Mutating a nanobody against bacterial ribonuclease P protein

The starting design is a nanobody (VHH) directed at the protein component of bacterial ribonuclease P.

Target sequence: MVPAQNRLKGAKEIKLLFEKGRGAFGILCGIKYRKNNLKISRFAFVVGLKVSKSAVKRNTAKRRLREAVRKHIKETKPGLDVAIIAKQAIIEAKFDQIEKDVVGLFKKIGLL

Starting nanobody: EVQLVESGGGLVQAGGSLRLFCAASGFIFRNFNFAWLRQAPGKRREWVALIDWDGSTKYADSVKDRFTISRDNAKNTVSLQMNSLKPEDTAIYFCARLFLDTPDLWGQGTQVTVSS

This is the structural model for those sequences.
Amino acid sequence: MVPAQNRLKGAKEIKLLFEKGRGAFGILCGIKYRKNNLKISRFAFVVGLKVSKSAVKRNTAKRRLREAVRKHIKETKPGLDVAIIAKQAIIEAKFDQIEKDVVGLFKKIGLL
Amino acid sequence: EVQLVESGGGLVQAGGSLRLFCAASGFIFRNFNFAWLRQAPGKRREWVALIDWDGSTKYADSVKDRFTISRDNAKNTVSLQMNSLKPEDTAIYFCARLFLDTPDLWGQGTQVTVSS
Repeated sequence: MVPAQNRLKGAKEIKLLFEKGRGAFGILCGIKYRKNNLKISRFAFVVGLKVSKSAVKRNTAKRRLREAVRKHIKETKPGLDVAIIAKQAIIEAKFDQIEKDVVGLFKKIGLL
Repeated sequence: EVQLVESGGGLVQAGGSLRLFCAASGFIFRNFNFAWLRQAPGKRREWVALIDWDGSTKYADSVKDRFTISRDNAKNTVSLQMNSLKPEDTAIYFCARLFLDTPDLWGQGTQVTVSS
């Protein structure tokens, strides 16, 4: 689980990342991020219907993204709000692939 | 102002082609997904085509292989190329911005009329 203080909540705050944030692409997911002026970074996880029509598969993908972030959360730099957005390819991916994609994206944006 | 403005509609004969454009302003265009929808007289608004921020596309079965959705992140535009037009394609065509798979911003629409 991602710690409660590191959870980005609210549709309005997530929409702000889409409207005003910067983006980067990986193979299995993309990210949108924005400076937050806090002493922590916050994370949201987005798995849309076009990733899978199965709620079970979408929830599984979301849990795996959360776990990938949780494993690295203590090493992340503060000050970013980040949305992690699954691509369809994540459904058939192994966890190690998901973790590598997330870590690669975090390094790309200076979060790690 | 956050807005979408469609253009390129008109009257065209069956078998002809038309290209629609959707100009976006007031937000970071490349961050969003977009769709074209259409509404014929007396019918519900229906999905036509969708384009994600990573460039992947989906089409309704009724337009597959005839219509092509595209985006230009440098010009902040979404386009719909419509080939092999049929009278059944007659409708008002709407551009929509998608947030979490739901339209949250609409254009006013552009009329496409396909005559025999």

All structures here are generated by a model, and all binding effects are predicted from them rather than measured. Residues are numbered sequentially along each chain, not by an antibody scheme.

In the nanobody's CDR1, I28 lies against target E19 and K20, N31 hydrogen-bonds with target F18, G21 and K32, and F32 rests on target F18 and E19. In CDR2, W53 covers a strand surface around target F25, D54 also touches F25, and D52 pairs with target K50. In CDR3, F99 sits on the target helix bearing K15 and F18, L100 touches target V46, and R97, D101 and D104 form salt bridges with target E19, K50 and K15, respectively.

Each variant is made from, and compared with, the best design so far, called the parent. Mutations are always in the nanobody.

1. Q: W53 rests on target F25, G30, K32 and I85, while R97 pairs with target E19 near K15. What do W53->L and R97->Y do together? A: The variant ranks worse and cannot be placed reliably, so the parent stays. Losing either the broad ring or the charge pair could be responsible.

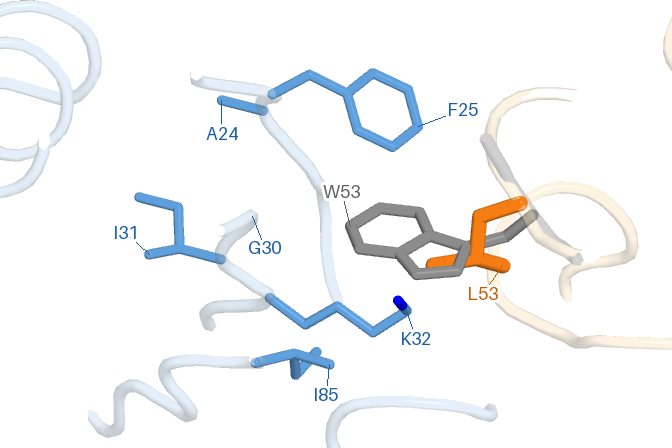
W53->L is overlaid on the parent's pose near target F25, G30, K32 and I85, with the old side chain gray, the new one orange and target residues blue. Each close-up shows one of several predicted models, with close polar atoms joined by dashes; the text counts only contacts that most of the models share.

2. Q: F99 lies against target I14, K15 and F18. What follows from adding a hydroxyl with F99->Y? A: The variant is predicted to bind more tightly and becomes the parent. Y99 leaves I14 but stays on K15 and F18, and its new hydrogen bond to the K15 backbone probably helps. Elsewhere, nanobody W53 gains contact with target G23 and D101 with target K50, while R97 loses its salt bridge.

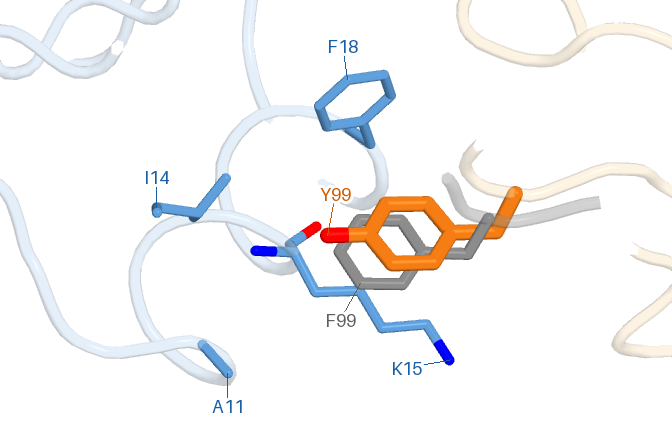
F99->Y is shown beside target I14, K15 and F18.

3. Q: I28 touches target E19 and K20, and D54 touches target F25 while pairing with K87. How do I28->Y and D54->I fare? A: The predicted effect is strongly negative, and both are dropped. No dependable pose emerges. Isoleucine cannot keep the salt bridge and tyrosine may crowd the helix, but their effects cannot be separated.

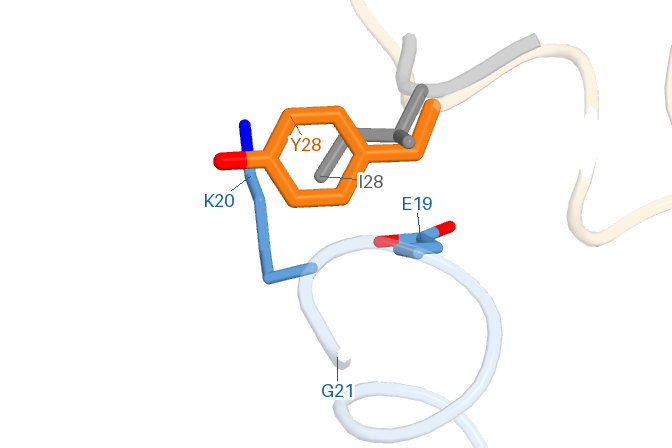
I28->Y is shown beside target E19, K20 and G21.

4. Q: I28 meets target E19 and K20, N33 grazes target K50, and Y99 lies on target K15 and F18. What happens with I28->F, N33->E and Y99->R? A: The variant ranks far worse, with its placement unresolved, and is discarded. One possible cause is that arginine replaces an aromatic ring with a positive charge beside target K15.

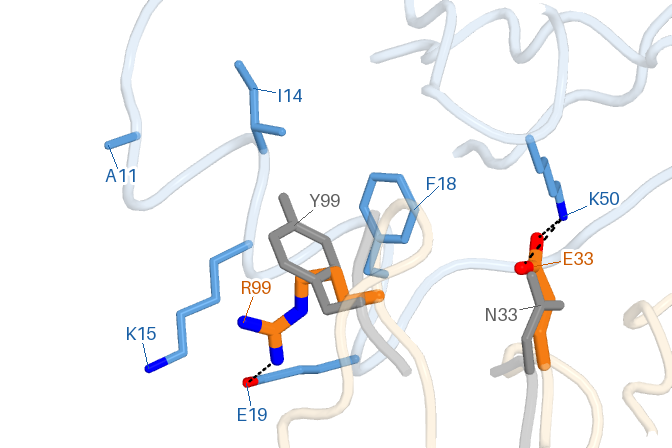
Y99->R and N33->E are shown with target K15, F18, E19 and K50.

5. Q: W53 covers the target F25 patch, D101 hydrogen-bonds to the backbone of target L49 and K50, and D104 pairs with target K15. What comes of W53->L, D101->E and D104->Y? A: The variant underperforms badly in silico, and the parent stands. The model finds no convincing arrangement, perhaps because both the large ring and a salt bridge are removed.

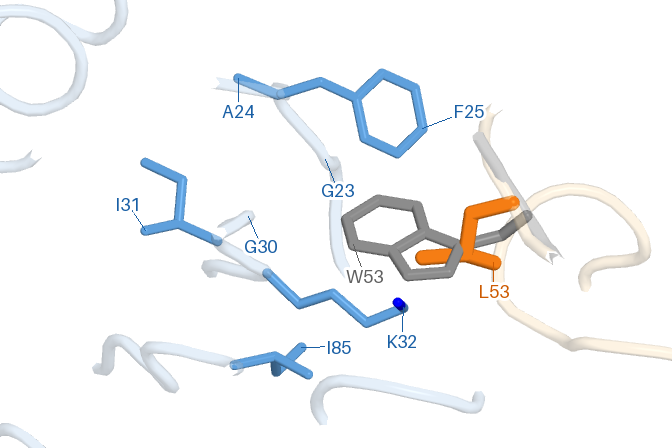
W53->L is overlaid on the parent's pose near target G23, F25, G30 and K32.

6. Q: Y99 contacts target K15 and F18, L100 brushes target F18 and V46, and D104 pairs with target K15. What is the effect of Y99->T, L100->M and D104->G? A: Binding is predicted to be much weaker, and none is kept. The pose is uncertain, but shrinking both of these partners of K15 plausibly loosens the hold on the helix.

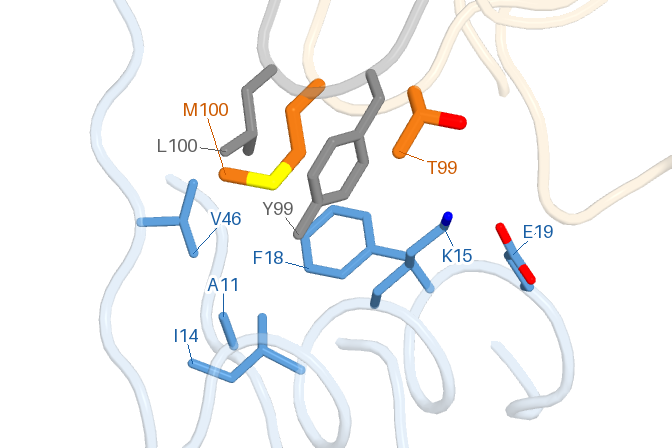
Y99->T and L100->M are shown with target K15, F18 and V46.

7. Q: D54 touches target F25 and forms a salt bridge with K87. What does the neutral amide of D54->Q do? A: The modelled interface deteriorates, so D54 stays. Q54 touches both target residues, but a hydrogen bond replaces the salt bridge, suggesting that the negative charge matters. Nanobody I28 and R97 regain bonds to target E19, while W53 loses target G23.

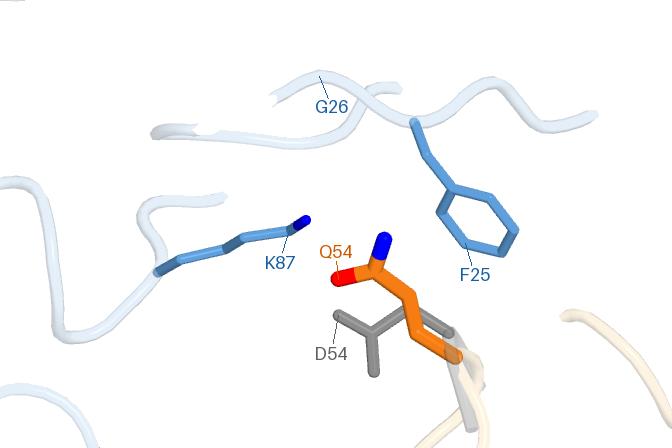
D54->Q is shown beside target F25, G26 and K87.

8. Q: W53 spans target G23, F25, G30 and K32. How does W53->D, which puts an acid near that lysine, compare? A: It ranks far worse and is dropped. D53 pairs with K32 and still touches F25, but the pose shifts and nanobody N31 loses its hydrogen bond to K32. A salt bridge apparently cannot replace the indole's broad packing.

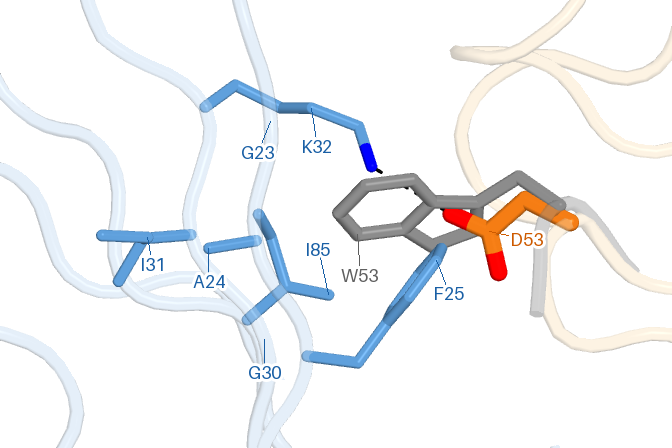
W53->D is shown among target G23, F25, G30 and K32.

9. Q: D54 pairs with target K87, R97 sits near target K15, and D101 bonds to the backbone of target L49 and K50. What do D54->R, R97->Y and D101->P produce? A: The predicted effect is strongly negative, leaving the parent in place. Without a trustworthy pose, repulsion between R54 and K87 and a proline-distorted CDR3 remain only possibilities.

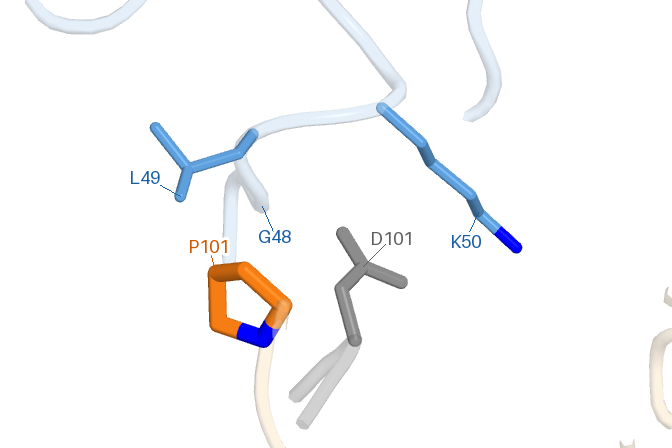
D101->P is overlaid on the parent's pose near target G48, L49 and K50.

10. Q: I28 leans on target E19 and K20, and D101 meets the target loop at L49 and K50. What about I28->T with D101->E? A: The modelled interface improves, and both enter the parent. T28 hydrogen-bonds to the E19 backbone, while the longer E101 keeps the loop hydrogen bonds and lies along target G48, L49 and K50. Nanobody N31 adds a bond to the target L17 backbone, and R97 pairs with E19 again. Either mutation could supply the gain.

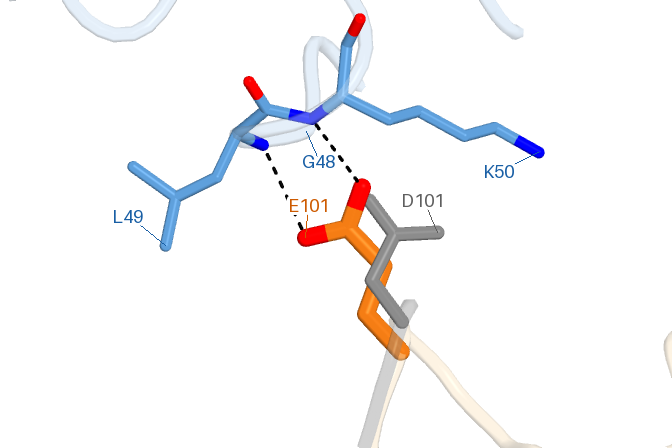
D101->E is shown beside target G48, L49 and K50.

11. Q: F27 grazes target E19, F32 rests on target F18 and E19, and D54 meets target F25 and K87. How do F27->Y, F32->Y and D54->F fare? A: The variant is predicted to bind more weakly and is set aside. F54 spreads over target F25, C29, G30, I85 and K87 but forms no salt bridge. Both tyrosines lose E19, as does nanobody R97. These losses may outweigh the added packing.

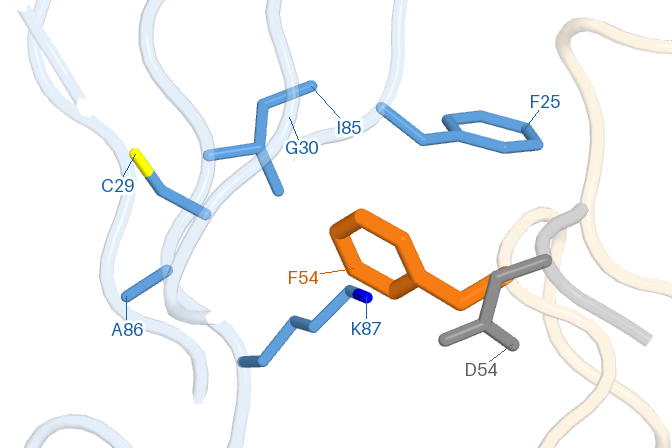
D54->F is shown among target F25, C29, G30, I85 and K87.

12. Q: D52 pairs with target K50, and D104 pairs with target K15 while lying near E19. What follows from D52->W and D104->Q? A: The variant falls far below the parent in rank and is not kept. Its position on the target is unclear. Removing two acids that face lysines may be costly, as may tryptophan's bulk.

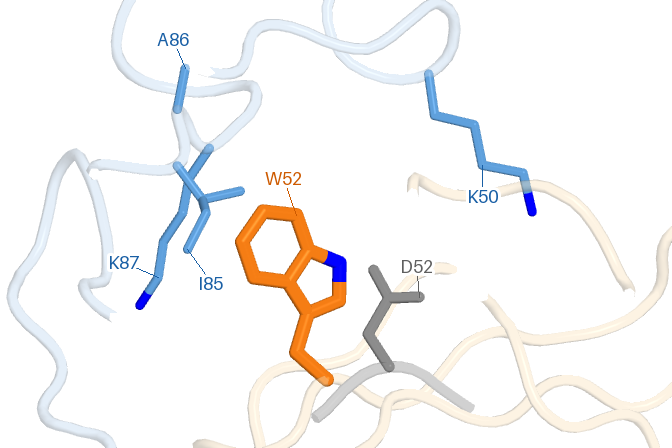
D52->W is shown with target K50, I85 and K87.

13. Q: F32 and Y99 both rest on target F18, which L100 only skims. What happens with F32->L, Y99->F and L100->A? A: Predicted binding is much weaker, with no settled pose, so the parent remains. The starting design accommodates F99, which suggests that trimming the other side chains around F18 contributes.

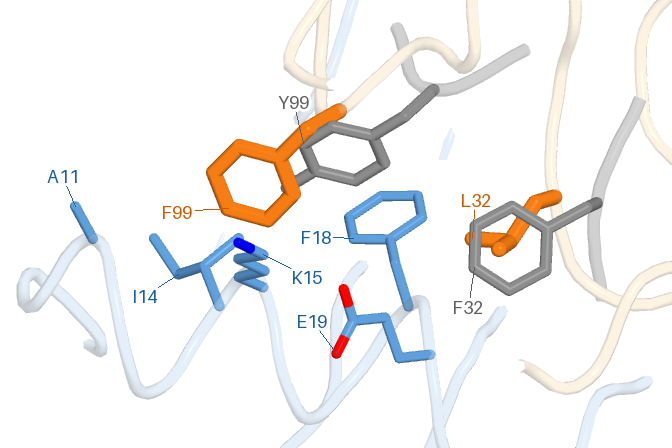
Y99->F and F32->L are shown with target K15, F18 and E19.

14. Q: F32 touches target F18 and E19, D52 pairs with target K50, and E101 follows the loop bearing that lysine. What do F32->N, D52->W and E101->T do? A: The variant underperforms severely in silico and is discarded. The model cannot seat it with certainty, and lost aromatic packing, crowding or a shorter reach could each play a part.

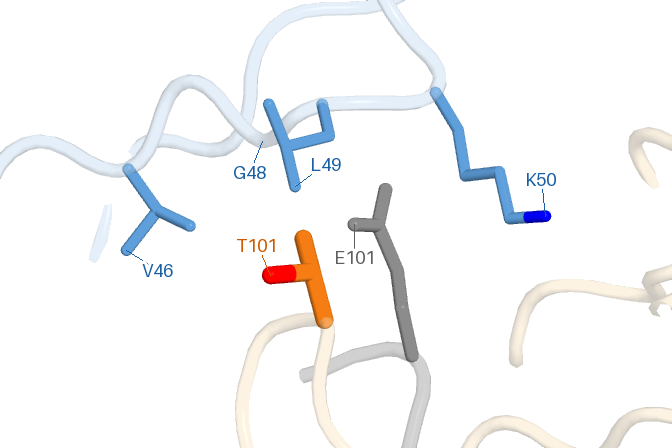
E101->T is shown with target V46, G48, L49 and K50.

15. Q: N33 brushes target K50, D52 pairs with it, and W53 covers target F25, G30 and K32. What results from N33->L, D52->E and W53->I? A: The modelled interface deteriorates sharply, and none is retained. L33 and E52 preserve the old contacts, but I53 reaches only F25. Nanobody N31 loses bonds to target L17 and K32, and D54 leaves F25. Losing tryptophan is the likeliest cause, though it is not isolated here.

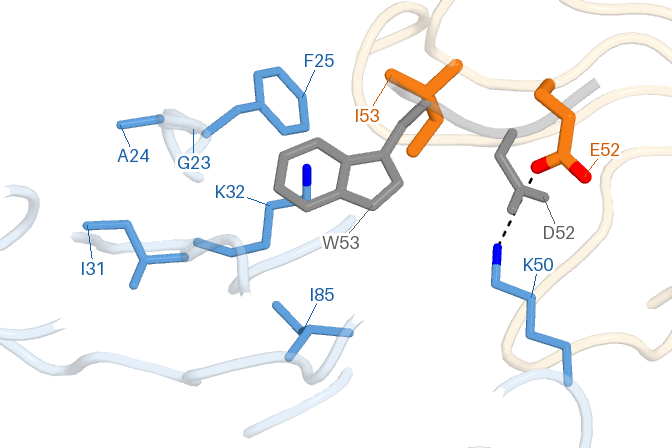
W53->I and D52->E are shown with target F25, K32 and K50.

16. Q: F27 lightly touches target E19, while Y99 lies on target K15 and F18. How does F27->L with Y99->R compare? A: It ranks far worse and yields no reliable pose, so the parent holds. Both variants carrying R99 fare badly, consistent with lost ring packing or repulsion from K15, although each includes other mutations.

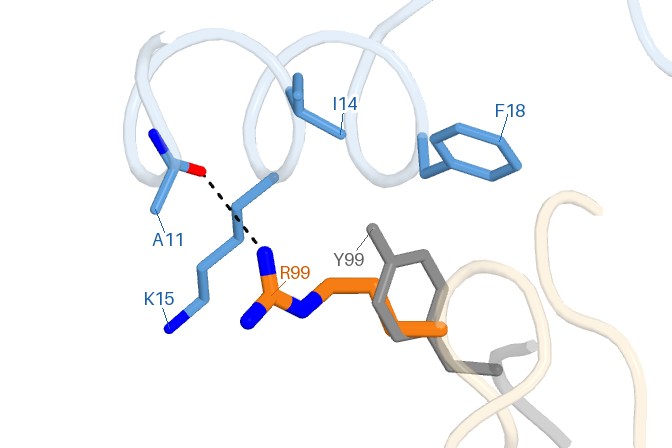
Y99->R is shown beside target I14, K15 and F18.

17. Q: D54 contacts target F25 and pairs with K87. What does lengthening it with D54->E do? A: The predicted effect is positive, and E54 joins the parent. It keeps both contacts, and nanobody W53 gains target A24, although D52 loses its salt bridge and N31 its bond to target L17. The longer acid may fit more comfortably, but the contacts do not clearly explain the gain.

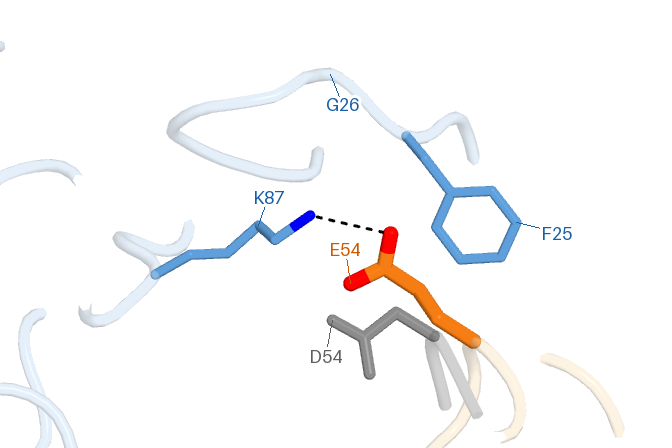
D54->E is shown beside target F25, G26 and K87.

18. Q: W53 now covers target G23, A24, F25, G30 and K32. What is the effect of another aromatic, W53->Y? A: The variant is predicted to bind much more weakly, so W53 stays. Y53 touches only F25, and nanobody N31 loses its hydrogen bond to K32. A single ring seems too small for the surface that the target's glycines leave open.

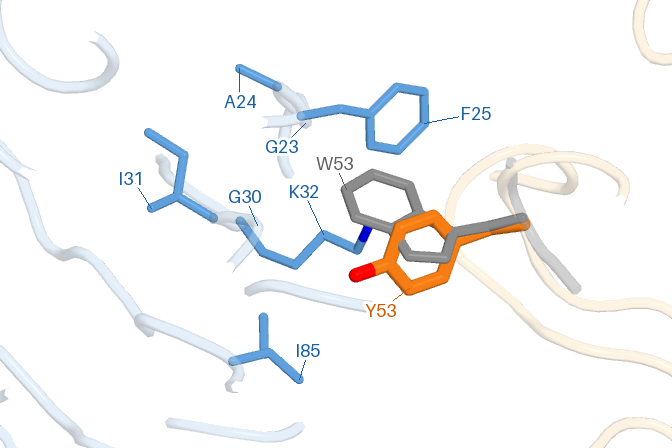
W53->Y is shown among target G23, A24, F25, G30 and K32.

19. Q: R30 and T57 make no lasting target contact, while E101 lies along target G48, L49 and K50, bonding to that loop's backbone. What comes of R30->S, T57->I and E101->W? A: The variant outperforms the parent in silico, and all three are kept. S30 and I57 also lack steady contacts, W101 rests on K50 without the hydrogen bonds, and nanobody T28 gains a bond to the target G21 backbone. An indole against lysine can be favorable, but the contacts do not establish which mutation helps.

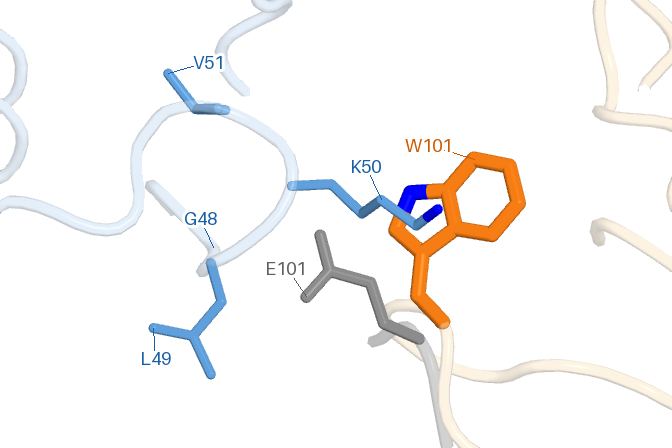
E101->W is shown beside target G48, L49, K50 and V51.

Variant 19 is the best design overall and ranks far better than the start. It carries I28->T, R30->S, D54->E, T57->I, F99->Y and D101->W.

Final nanobody: EVQLVESGGGLVQAGGSLRLFCAASGFTFSNFNFAWLRQAPGKRREWVALIDWEGSIKYADSVKDRFTISRDNAKNTVSLQMNSLKPEDTAIYFCARLYLWTPDLWGQGTQVTVSS

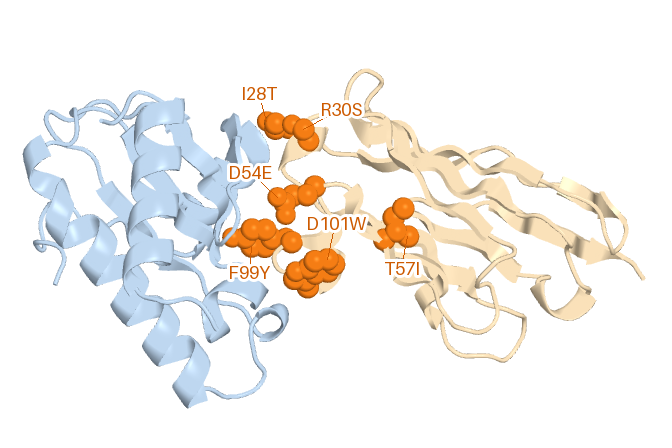
The final complex is shown with the target pale blue, the nanobody pale orange and side chains that differ from the start as orange spheres.

Against this target, the predictions most clearly favor tryptophan at nanobody position 53, spread over target G23, A24, F25, G30 and K32. Beside it they favor an acid at 54 facing target K87, with glutamate ahead of aspartate. On the target helix around K15 and F18, they favor tyrosine over phenylalanine at nanobody position 99.

Other preferences are less certain, because they rest on combined mutations or on contacts alone. The best model uses small polar residues, T28 and N31, to hydrogen-bond with the target backbone, and hydrophobic F32 and L100 to surround target F18. Nanobody R97 and D104 complement the charges of target E19 and K15. Position 101 accommodates glutamate or tryptophan against target K50.

The predictions argue against shrinking nanobody W53, even to tyrosine, and against neutralizing position 54. More tentatively, they disfavor arginine at 99, tryptophan at 52, and replacing F32, R97 or D104.